# Side-chain replacements in an antibody Fv against UPF0235 protein EYP89_03980

The target was UPF0235 protein EYP89_03980 from an Omnitrophica bacterium: MLMRMPKIIRVKVITRAKQNKVVEDKDFLKVYLNAPPQKGKANRRMIEILKEFFKLKKSQIEIIQGKFSSQKLIKINEID

The starting Fv, numbered sequentially along each chain, was: VH: EVQLVESGGGLVQPGGSLRLSCAASGFTFSDYQIHWVRQAPGKGLEWVAYIWLKVDHQYYADSVKGRFTISADTSKNTAYLQMNSLRAEDTAVYYCARGGDGEFGGPDYFDYWGQGTLVTVSS VL: DIQMTQSPSSLSASVGDRVTITCRASQSISSRLAWYQQKPGKAPKLLIYSASTLQSGVPSRFSGSRSGTDFTLTISSLQPEDFATYYCQQYYFLLPFTFGQGTKVEIK

Modelled complex:
């Protein structure tokens, strides 16, 4: 298993997309959701996508800024 | 203009302590990551730690965890590296460097560096 | 652990030469790679970020490219002020910040 450093990553969420996908941009990660913009649903779907993309547990993924914004700071915590 | 100025380096015995300062100017201090990167004499660069006040976070390299503490004082626009339990292998020039903070927090490369301060750990 | 391997460790070149330095990542880092120049007794200076984007104020003779996990810094026509040590640095998501070991460019 690769060594992981707890880091803050920058995510932009784009709702109402034709498909769920992750695109690596120069400065941030774009997460496209085939979902409406309702914040509770969008955030849960974003977390599932990030979980799969980085092969993480949900408990490692924390929104630390931008909970109600398309632009978010996400902390990736270490496994205990 | 962006400036970073390190201070506090010197000669210290193994097991001793030293605190480095990184005085910043020319940018909004709390918005950017402040990193410490060290370079042993004749060797390459090694990342040590960073602090990012915007989100109240700090991280350390495994080689210094538990011995070094990074902190900051926003009223002085200064970051600090408290180094305890120093070892000979900690001997290096210590640079502070600014990490990116763009609209999305910026990428983790170092666009401005201080001049460095020398720490020598020797009996 | 991710490793960043630079080659060559050193090279000798003349003013006007085209110089190429490579950096290989032990795993994919996308284009999240920076290049730094360091002259003796001075701090590193950022040259390139995102593998190929030139930092403001850096002469256009410097360029960067990527092929998979292999990254290249090129100086198209070496100038006297370019004799220095060059470092790559990866900043991929969730990986520890890691520098290559450096490449020293010396006058022939």
């Amino acid at each position: 298993m690769l060594m992981r450093m707890p880091k803050i990553i920058r995510v932009k969420v784009i709702t109402r997309a034709k498909q769920n996908k992750v695109v690596e941009d120069k400065d941030f990660l774009k997460v496209y959701l085939n979902a409406p913009p309702q914040k509770g649903k969008a955030n849960r779907r974003m977390i599932e996508i990030l979980k799969e993309f980085f092969k993480l547990k949900k408990s490692q993924i924390e929104i630390i800024q931008g909970k109600f914004s398309s632009q978010k700071l996400i902390k990736i915590n270490e496994i205990d | 203009e962006v400036q970073l100025v390190e201070s506090g380096g010197g000669l210290v015995q193994p097991g001793g302590s030293l605190r480095l300062s990184c005085a910043a100017s020319g940018f909004t201090f709390s918005d950017y990551q402040i990193h410490w990167v060290r370079q042993a004499p004749g060797k390459g660069l090694e990342w040590v730690a960073y602090i990012w006040l915007k989100v109240d976070h700090q991280y350390y390299a495994d080689s210094v965890k538990g011995r070094f503490t990074i902190s900051a004082d926003t009223s002085k626009n200064t970051a600090y590296l408290q180094m305890n339990s120093l070892r000979a292998e900690d001997t290096a020039v210590y640079y502070c460097a600014r990490g990116g903070d763009g609209e999305f927090g910026g990428p983790d490369y170092f666009d401005y560096w201080g001049q460095g301060t020398l720490v020598t750990v020797s009996s | 652990d991710i490793q960043m391997t630079q080659s060559p460790s050193s090279l000798s070149a003349s003013v006007g030469d085209r110089v190429t330095i490579t950096c290989r990542a032990s795993q994919s880092i996308s284009s999240r790679l920076a290049w730094y120049q360091q002259k003796p007794g001075k701090a590193p200076k950022l040259l390139i970020y995102s593998a190929s984007t030139l930092q403001s104020g850096v002469p256009s003779r410097f360029s960067g490219s990527r092929s998979g996990t292999d990254f290249t810094l090129t100086i198209s026509s070496l100038q006297p002020e370019d004799f220095a040590t060059y470092y790559c640095q990866q900043y991929y998501f969730l990986l520890p910040f890691t520098f290559g070991q450096g490449t020293k460019v010396e006058i022939k």

Every structure and binding outcome described here came from computation, with no experimental measurement behind it.

## CDR-H2, CDR-H3 and the light-chain loops

The first variant replaced H with D at heavy-chain position 57, where the histidine lay against target I8. Incorporating it was predicted to reduce affinity. No reliable pose emerged, but a carboxylate plausibly suited this nonpolar neighbour poorly. The starting design remained the incumbent, the best so far.

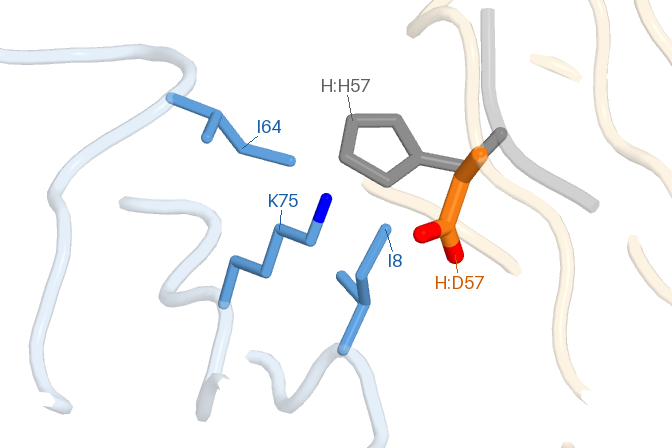
H to D at heavy-chain position 57 near target I8, I64 and K75, with the old side chain gray, the new one orange and target residues blue. Dashes in these pictures mark polar contacts in a single prediction; a bond that most other predictions lack is treated as absent in the text.

The next variant combined F to W at heavy-chain position 104, R to W at light-chain position 32 and L to R at light-chain position 94. The old residues touched, respectively, target R10 and Q71, the D25 backbone, and M5, F54 and I76. Relative to the incumbent, this combination was predicted to bind worse. It could not be placed confidently, and no single replacement could be blamed.

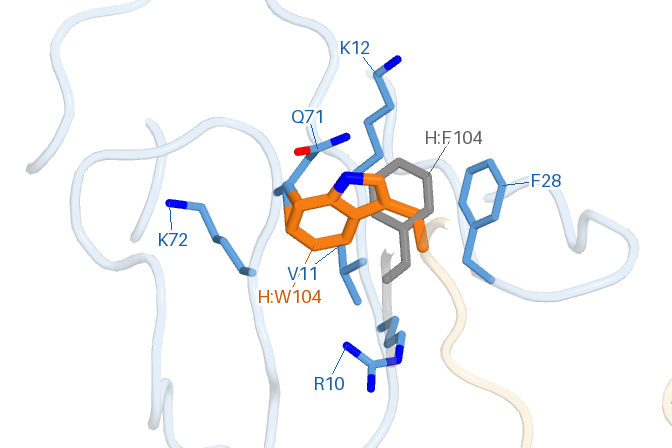
F to W at heavy-chain position 104, near target R10, F28 and Q71.

R to F at light-chain position 32 removed an arginine that hydrogen-bonded to the target D25 backbone. This variant was expected to bind the target better, and became the incumbent. The ring rested on target D25 and K26, while light-chain P96 gained contact with target M5. A neutral ring may have suited target K26 better than another positive charge.

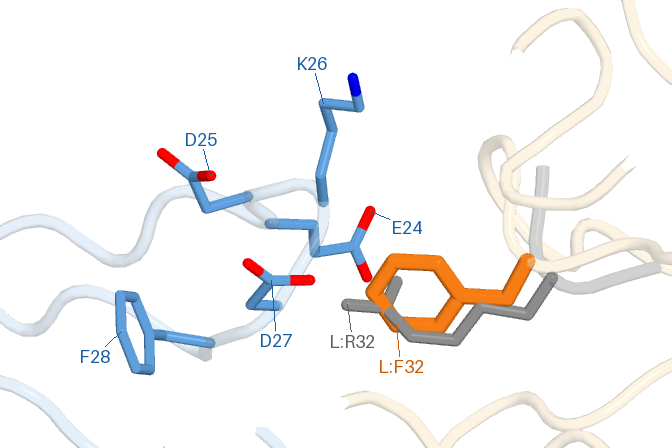
R to F at light-chain position 32, beside target D25, K26 and D27.

K to R at heavy-chain position 54 changed a residue that only grazed target Q65. Assessed for binding, the variant was predicted to hold about as strongly as the incumbent, which stayed. The arginine lay against target Q65 and hydrogen-bonded to it through its backbone, apparently adding little.

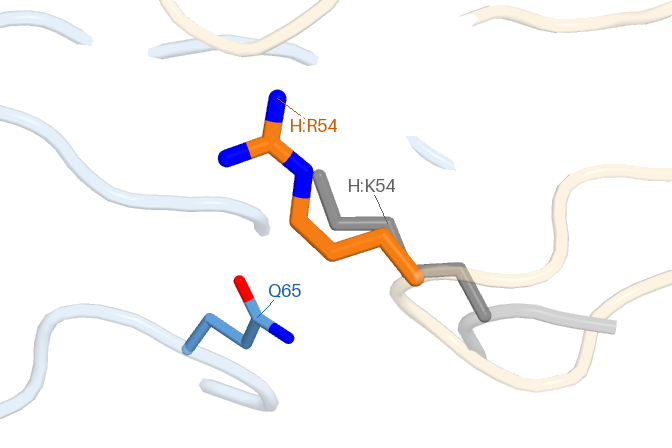
K to R at heavy-chain position 54, beside target Q65.

## Around light-chain CDR-L3 and CDR-L1

F to Y at light-chain position 93 added a hydroxyl to a ring nestled among target I9, F28, L29 and F54. The modelled interaction suffered. Tyrosine traded target F28 for E24, light-chain S50 gained a hydrogen bond to target D27, and light-chain P96 left target M5. The hydrophobic patch probably accommodated the hydroxyl poorly.

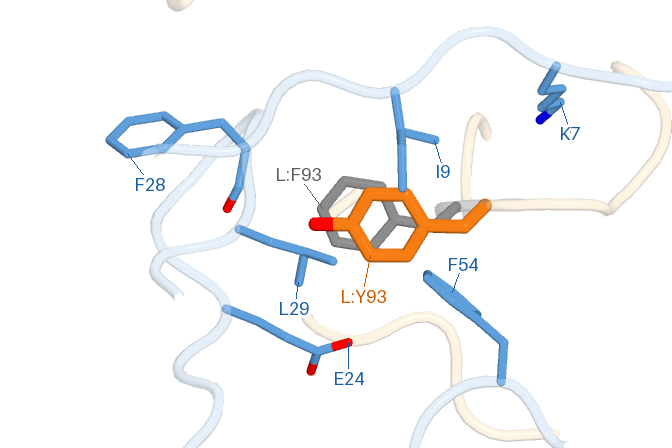
F to Y at light-chain position 93, among target I9, E24, F28, L29 and F54.

F to K at light-chain position 32 removed the ring lying on target D25 and K26. Incorporating it was expected to lower affinity. Lysine hydrogen-bonded to both residues' backbones, and heavy-chain D108 gained a salt bridge to target K7. These polar contacts seemingly could not make up for aromatic packing.

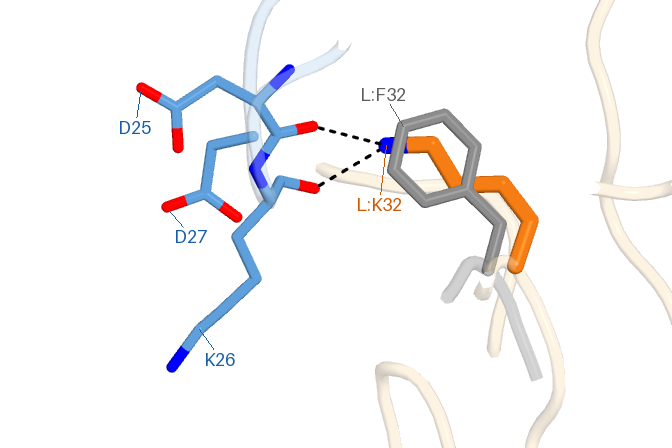
F to K at light-chain position 32, beside target D25, K26 and D27.

L to V at light-chain position 94 shortened a side chain touching target F54 and I76. Compared with the incumbent, the variant was predicted to bind worse. Valine met target M3 and M5 instead, suggesting that it was too short for the original patch. Light-chain P96 lost target M5, although heavy-chain D108 and light-chain Y91 gained polar contacts with target K7.

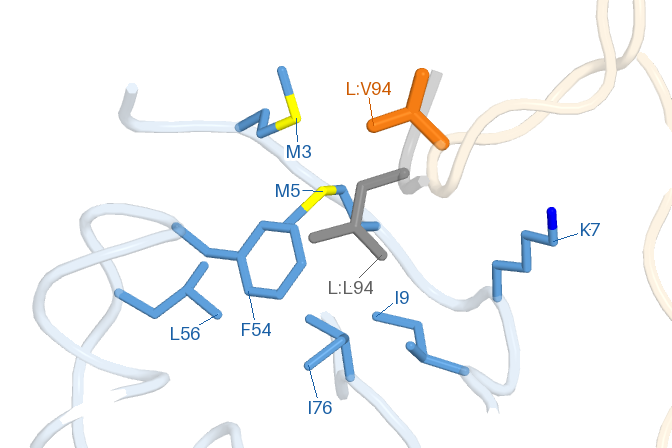
L to V at light-chain position 94, near target M3, M5, F54 and I76.

Another variant joined V to T at heavy-chain position 55 with F to R at light-chain position 32 and P to F at light-chain position 96. The valine had touched target I8 and I64, the phenylalanine target D25 and K26, and the proline target M5. The variant was expected to bind the target far worse. No dependable pose was found; restoring the less favored arginine may have contributed, but the effects were inseparable.

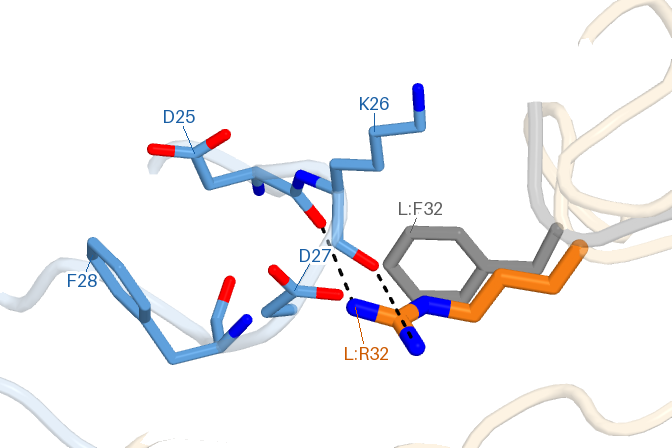
F to R at light-chain position 32, beside target D25, K26 and D27.

Y to T at light-chain position 92 replaced a tyrosine that leaned on and hydrogen-bonded to target E24, while its backbone bonded to target K7. When binding was computed, the variant held far less strongly than the incumbent. Its pose was uncertain, but threonine likely lacked the reach and surface to engage target E24.

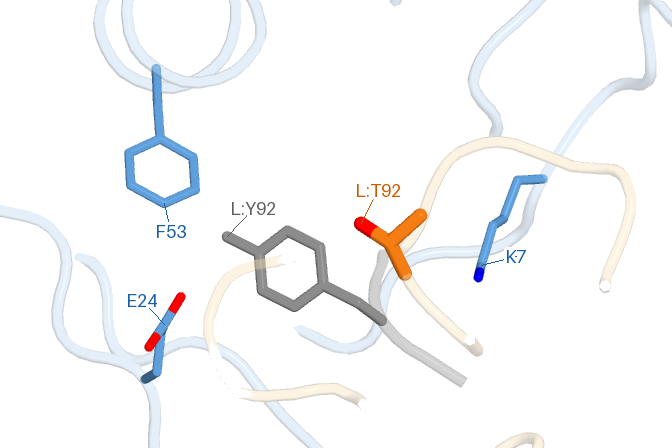
Y to T at light-chain position 92, near target K7, E24 and F53.

## Around the target's N-terminal stretch

H to F at heavy-chain position 57 came with G to T at heavy-chain position 106 and F to W at light-chain position 97. The histidine had touched target I8, the glycine backbone target R10, and the phenylalanine target M5 and K7. The predicted interaction benefited, and all three replacements entered the incumbent.

Heavy-chain F57 spread across target P6, I8 and K75, while the other two positions kept their partners. The heavy-chain G105 backbone gained a hydrogen bond to target D27, and heavy-chain W52 lost target L73. Broader packing may have helped, though no replacement was tested alone.

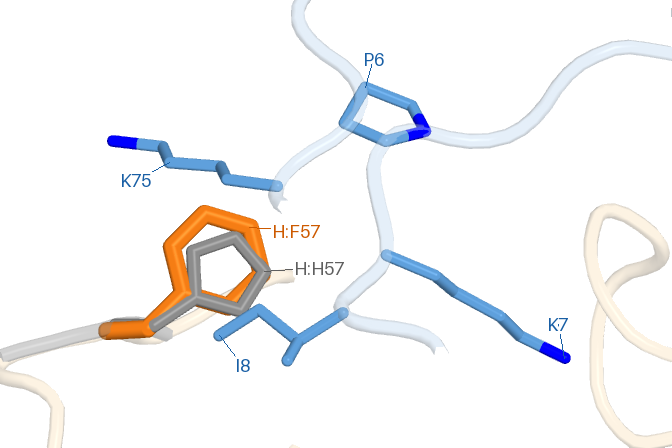
H to F at heavy-chain position 57, near target P6, I8 and K75.

W to F at heavy-chain position 52 shrank a ring resting on target I8. Incorporating it was predicted to boost affinity, and it was carried forward. Phenylalanine touched the same residue, so the contacts did not explain the gain.

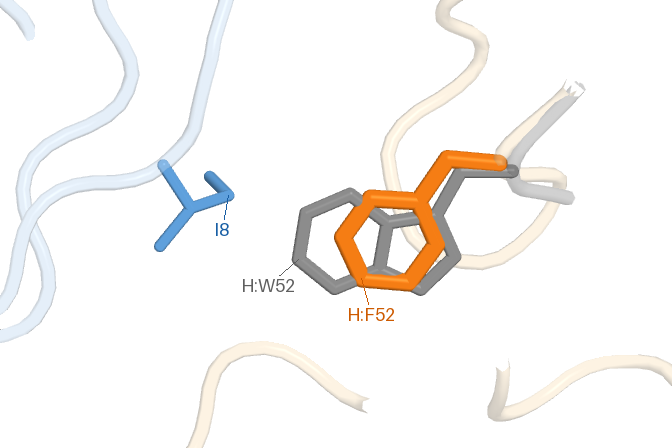
W to F at heavy-chain position 52 beside target I8, with the old binder laid onto the new pose.

## Around heavy-chain CDR-H3 and CDR-H1

A heavy-chain variant combined I to M at position 34, E to L at position 103 and F to L at position 104. The isoleucine had no lasting target contact, the glutamate hydrogen-bonded to target Q65, and the phenylalanine sat among target R10, V11, F28, Q71 and L73. Relative to the incumbent, the variant was predicted to bind far worse.

Heavy-chain M34 still lacked a steady partner, L103 only brushed target Q65 and L73, and L104 kept only target R10. Heavy-chain F57 gained target I8 and heavy-chain K65 formed a salt bridge with target E78, apparently without compensating. This variant alone could not apportion the loss.

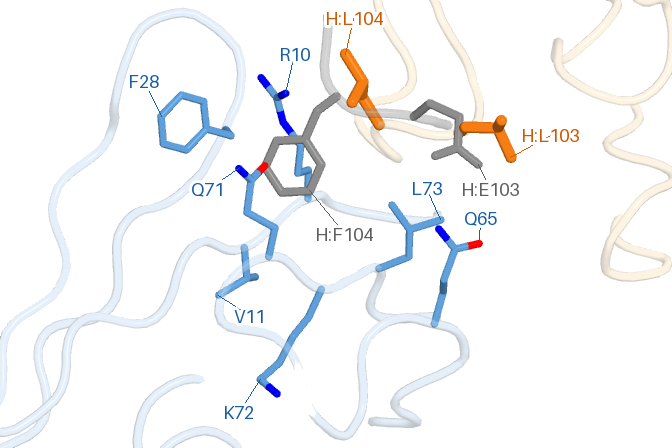
F to L at heavy-chain position 104 and E to L at position 103, near target R10, Q65, Q71 and L73.

F to L at heavy-chain position 104 was then made alone, removing the ring from that same cluster. The variant was expected to bind the target far worse. Leucine retained only target F28 and Q71, though heavy-chain F57 gained target I8 and the heavy-chain T106 backbone bonded to target R10. The site appeared to need a broad, flat side chain.

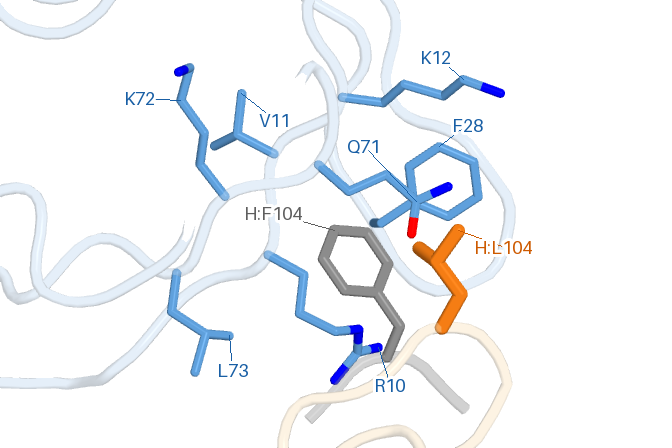
F to L at heavy-chain position 104, among target R10, V11, F28, Q71 and L73.

E to L at heavy-chain position 103, also alone, removed the hydrogen bond to target Q65. The variant was computed to bind less strongly than the incumbent. The leucine backbone bonded to target R10 and heavy-chain F57 gained target I8, but the polar link to target Q65 was probably worth more.

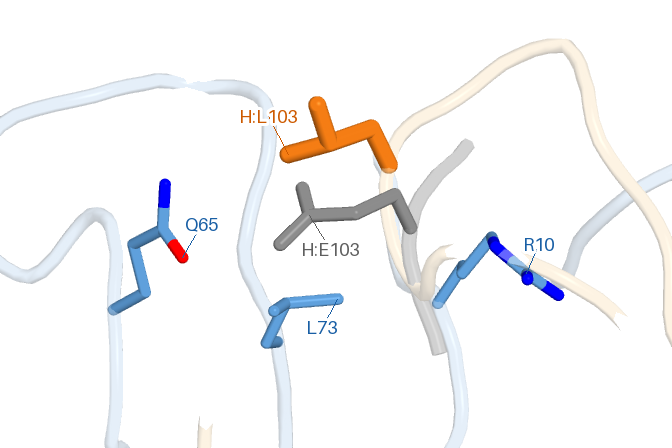
E to L at heavy-chain position 103, near target R10, Q65 and L73.

Q to L at heavy-chain position 33 altered a CDR-H1 residue without persistent target contact. The predicted interaction suffered greatly. Leucine made no steady contact either, and heavy-chain V55 lost target I8. The contacts explained little, but the glutamine may have supported neighbouring loops.

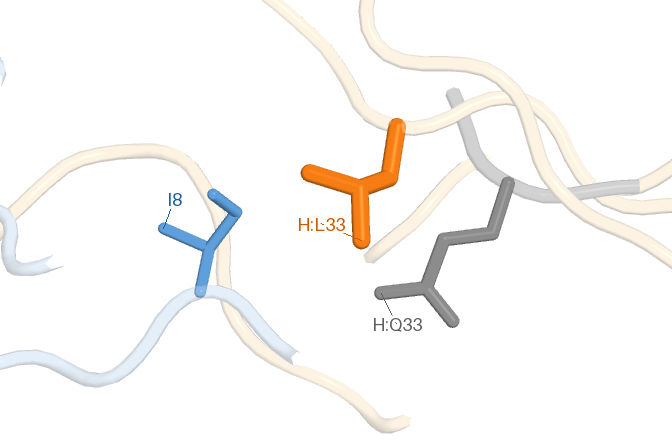
Q to L at heavy-chain position 33, with target I8.

Y to Q at heavy-chain position 59 accompanied F to I at heavy-chain position 104 and Q to V at light-chain position 27. The tyrosine had covered target M5, P6 and E78, hydrogen-bonding to the last. The phenylalanine had occupied its cluster around target F28, and the glutamine had no regular partner. Incorporating these was predicted to reduce affinity.

Heavy-chain Q59 kept only target M5, heavy-chain I104 touched target K12, F28 and Q71, and light-chain V27 remained unengaged. Heavy-chain F57 again gained target I8. Losing either aromatic ring could have been responsible.

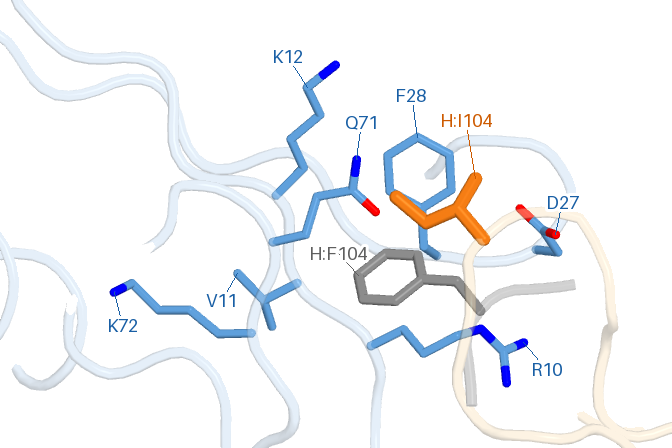
F to I at heavy-chain position 104, near target R10, K12, F28 and Q71.

I to M at heavy-chain position 34, which had no stable target contact, was made by itself. Against the incumbent, the variant was predicted to bind far worse. Methionine had no steady partner either, yet light-chain L94 lost its backbone hydrogen bond with target M5 and its packing against target L56 and I76. A change inside the heavy-chain domain may have shifted how the Fv sat.

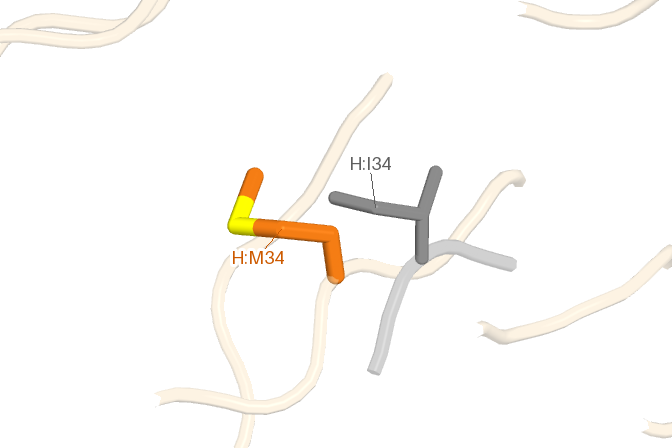
I to M at heavy-chain position 34, with no target residue close enough to draw.

## The whole interface

The best design carried R to F at light-chain position 32 and F to W at 97, together with W to F at heavy-chain position 52, H to F at 57 and G to T at 106. It was predicted to bind far better than the start, with moderate confidence in its modelled interface.

Its sequence was: VH: EVQLVESGGGLVQPGGSLRLSCAASGFTFSDYQIHWVRQAPGKGLEWVAYIFLKVDFQYYADSVKGRFTISADTSKNTAYLQMNSLRAEDTAVYYCARGGDGEFGTPDYFDYWGQGTLVTVSS VL: DIQMTQSPSSLSASVGDRVTITCRASQSISSFLAWYQQKPGKAPKLLIYSASTLQSGVPSRFSGSRSGTDFTLTISSLQPEDFATYYCQQYYFLLPWTFGQGTKVEIK

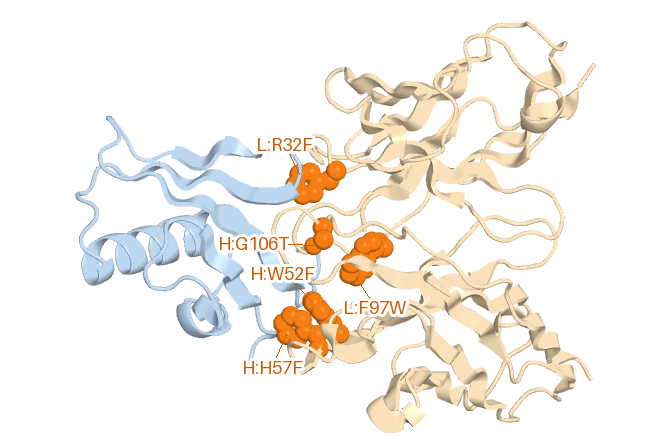
The final complex, with the target pale blue, the binder pale orange and side chains differing from the start as orange spheres.

The predictions favored well-fitted aromatic side chains. Phenylalanine was preferred at heavy-chain 104 against target R10, V11, F28, Q71 and L73, at light-chain 93 in the hydrophobic patch around target I9 and F54, at light-chain 32 beside target K26, and at heavy-chain 52 on target I8. Light-chain 94 favored leucine, which reached target F54 and I76. Heavy-chain F57 and T106 and light-chain W97 were supported only as a group.

The favored polar contacts were light-chain Y92 with target E24 and heavy-chain E103 with target Q65. The predictions argued against positive charge at light-chain 32, aspartate at heavy-chain 57, a hydroxyl at light-chain 93, and smaller side chains at light-chain 92 and 94 or heavy-chain 104. They also favored keeping heavy-chain Q33 and I34, even though neither steadily touched the target.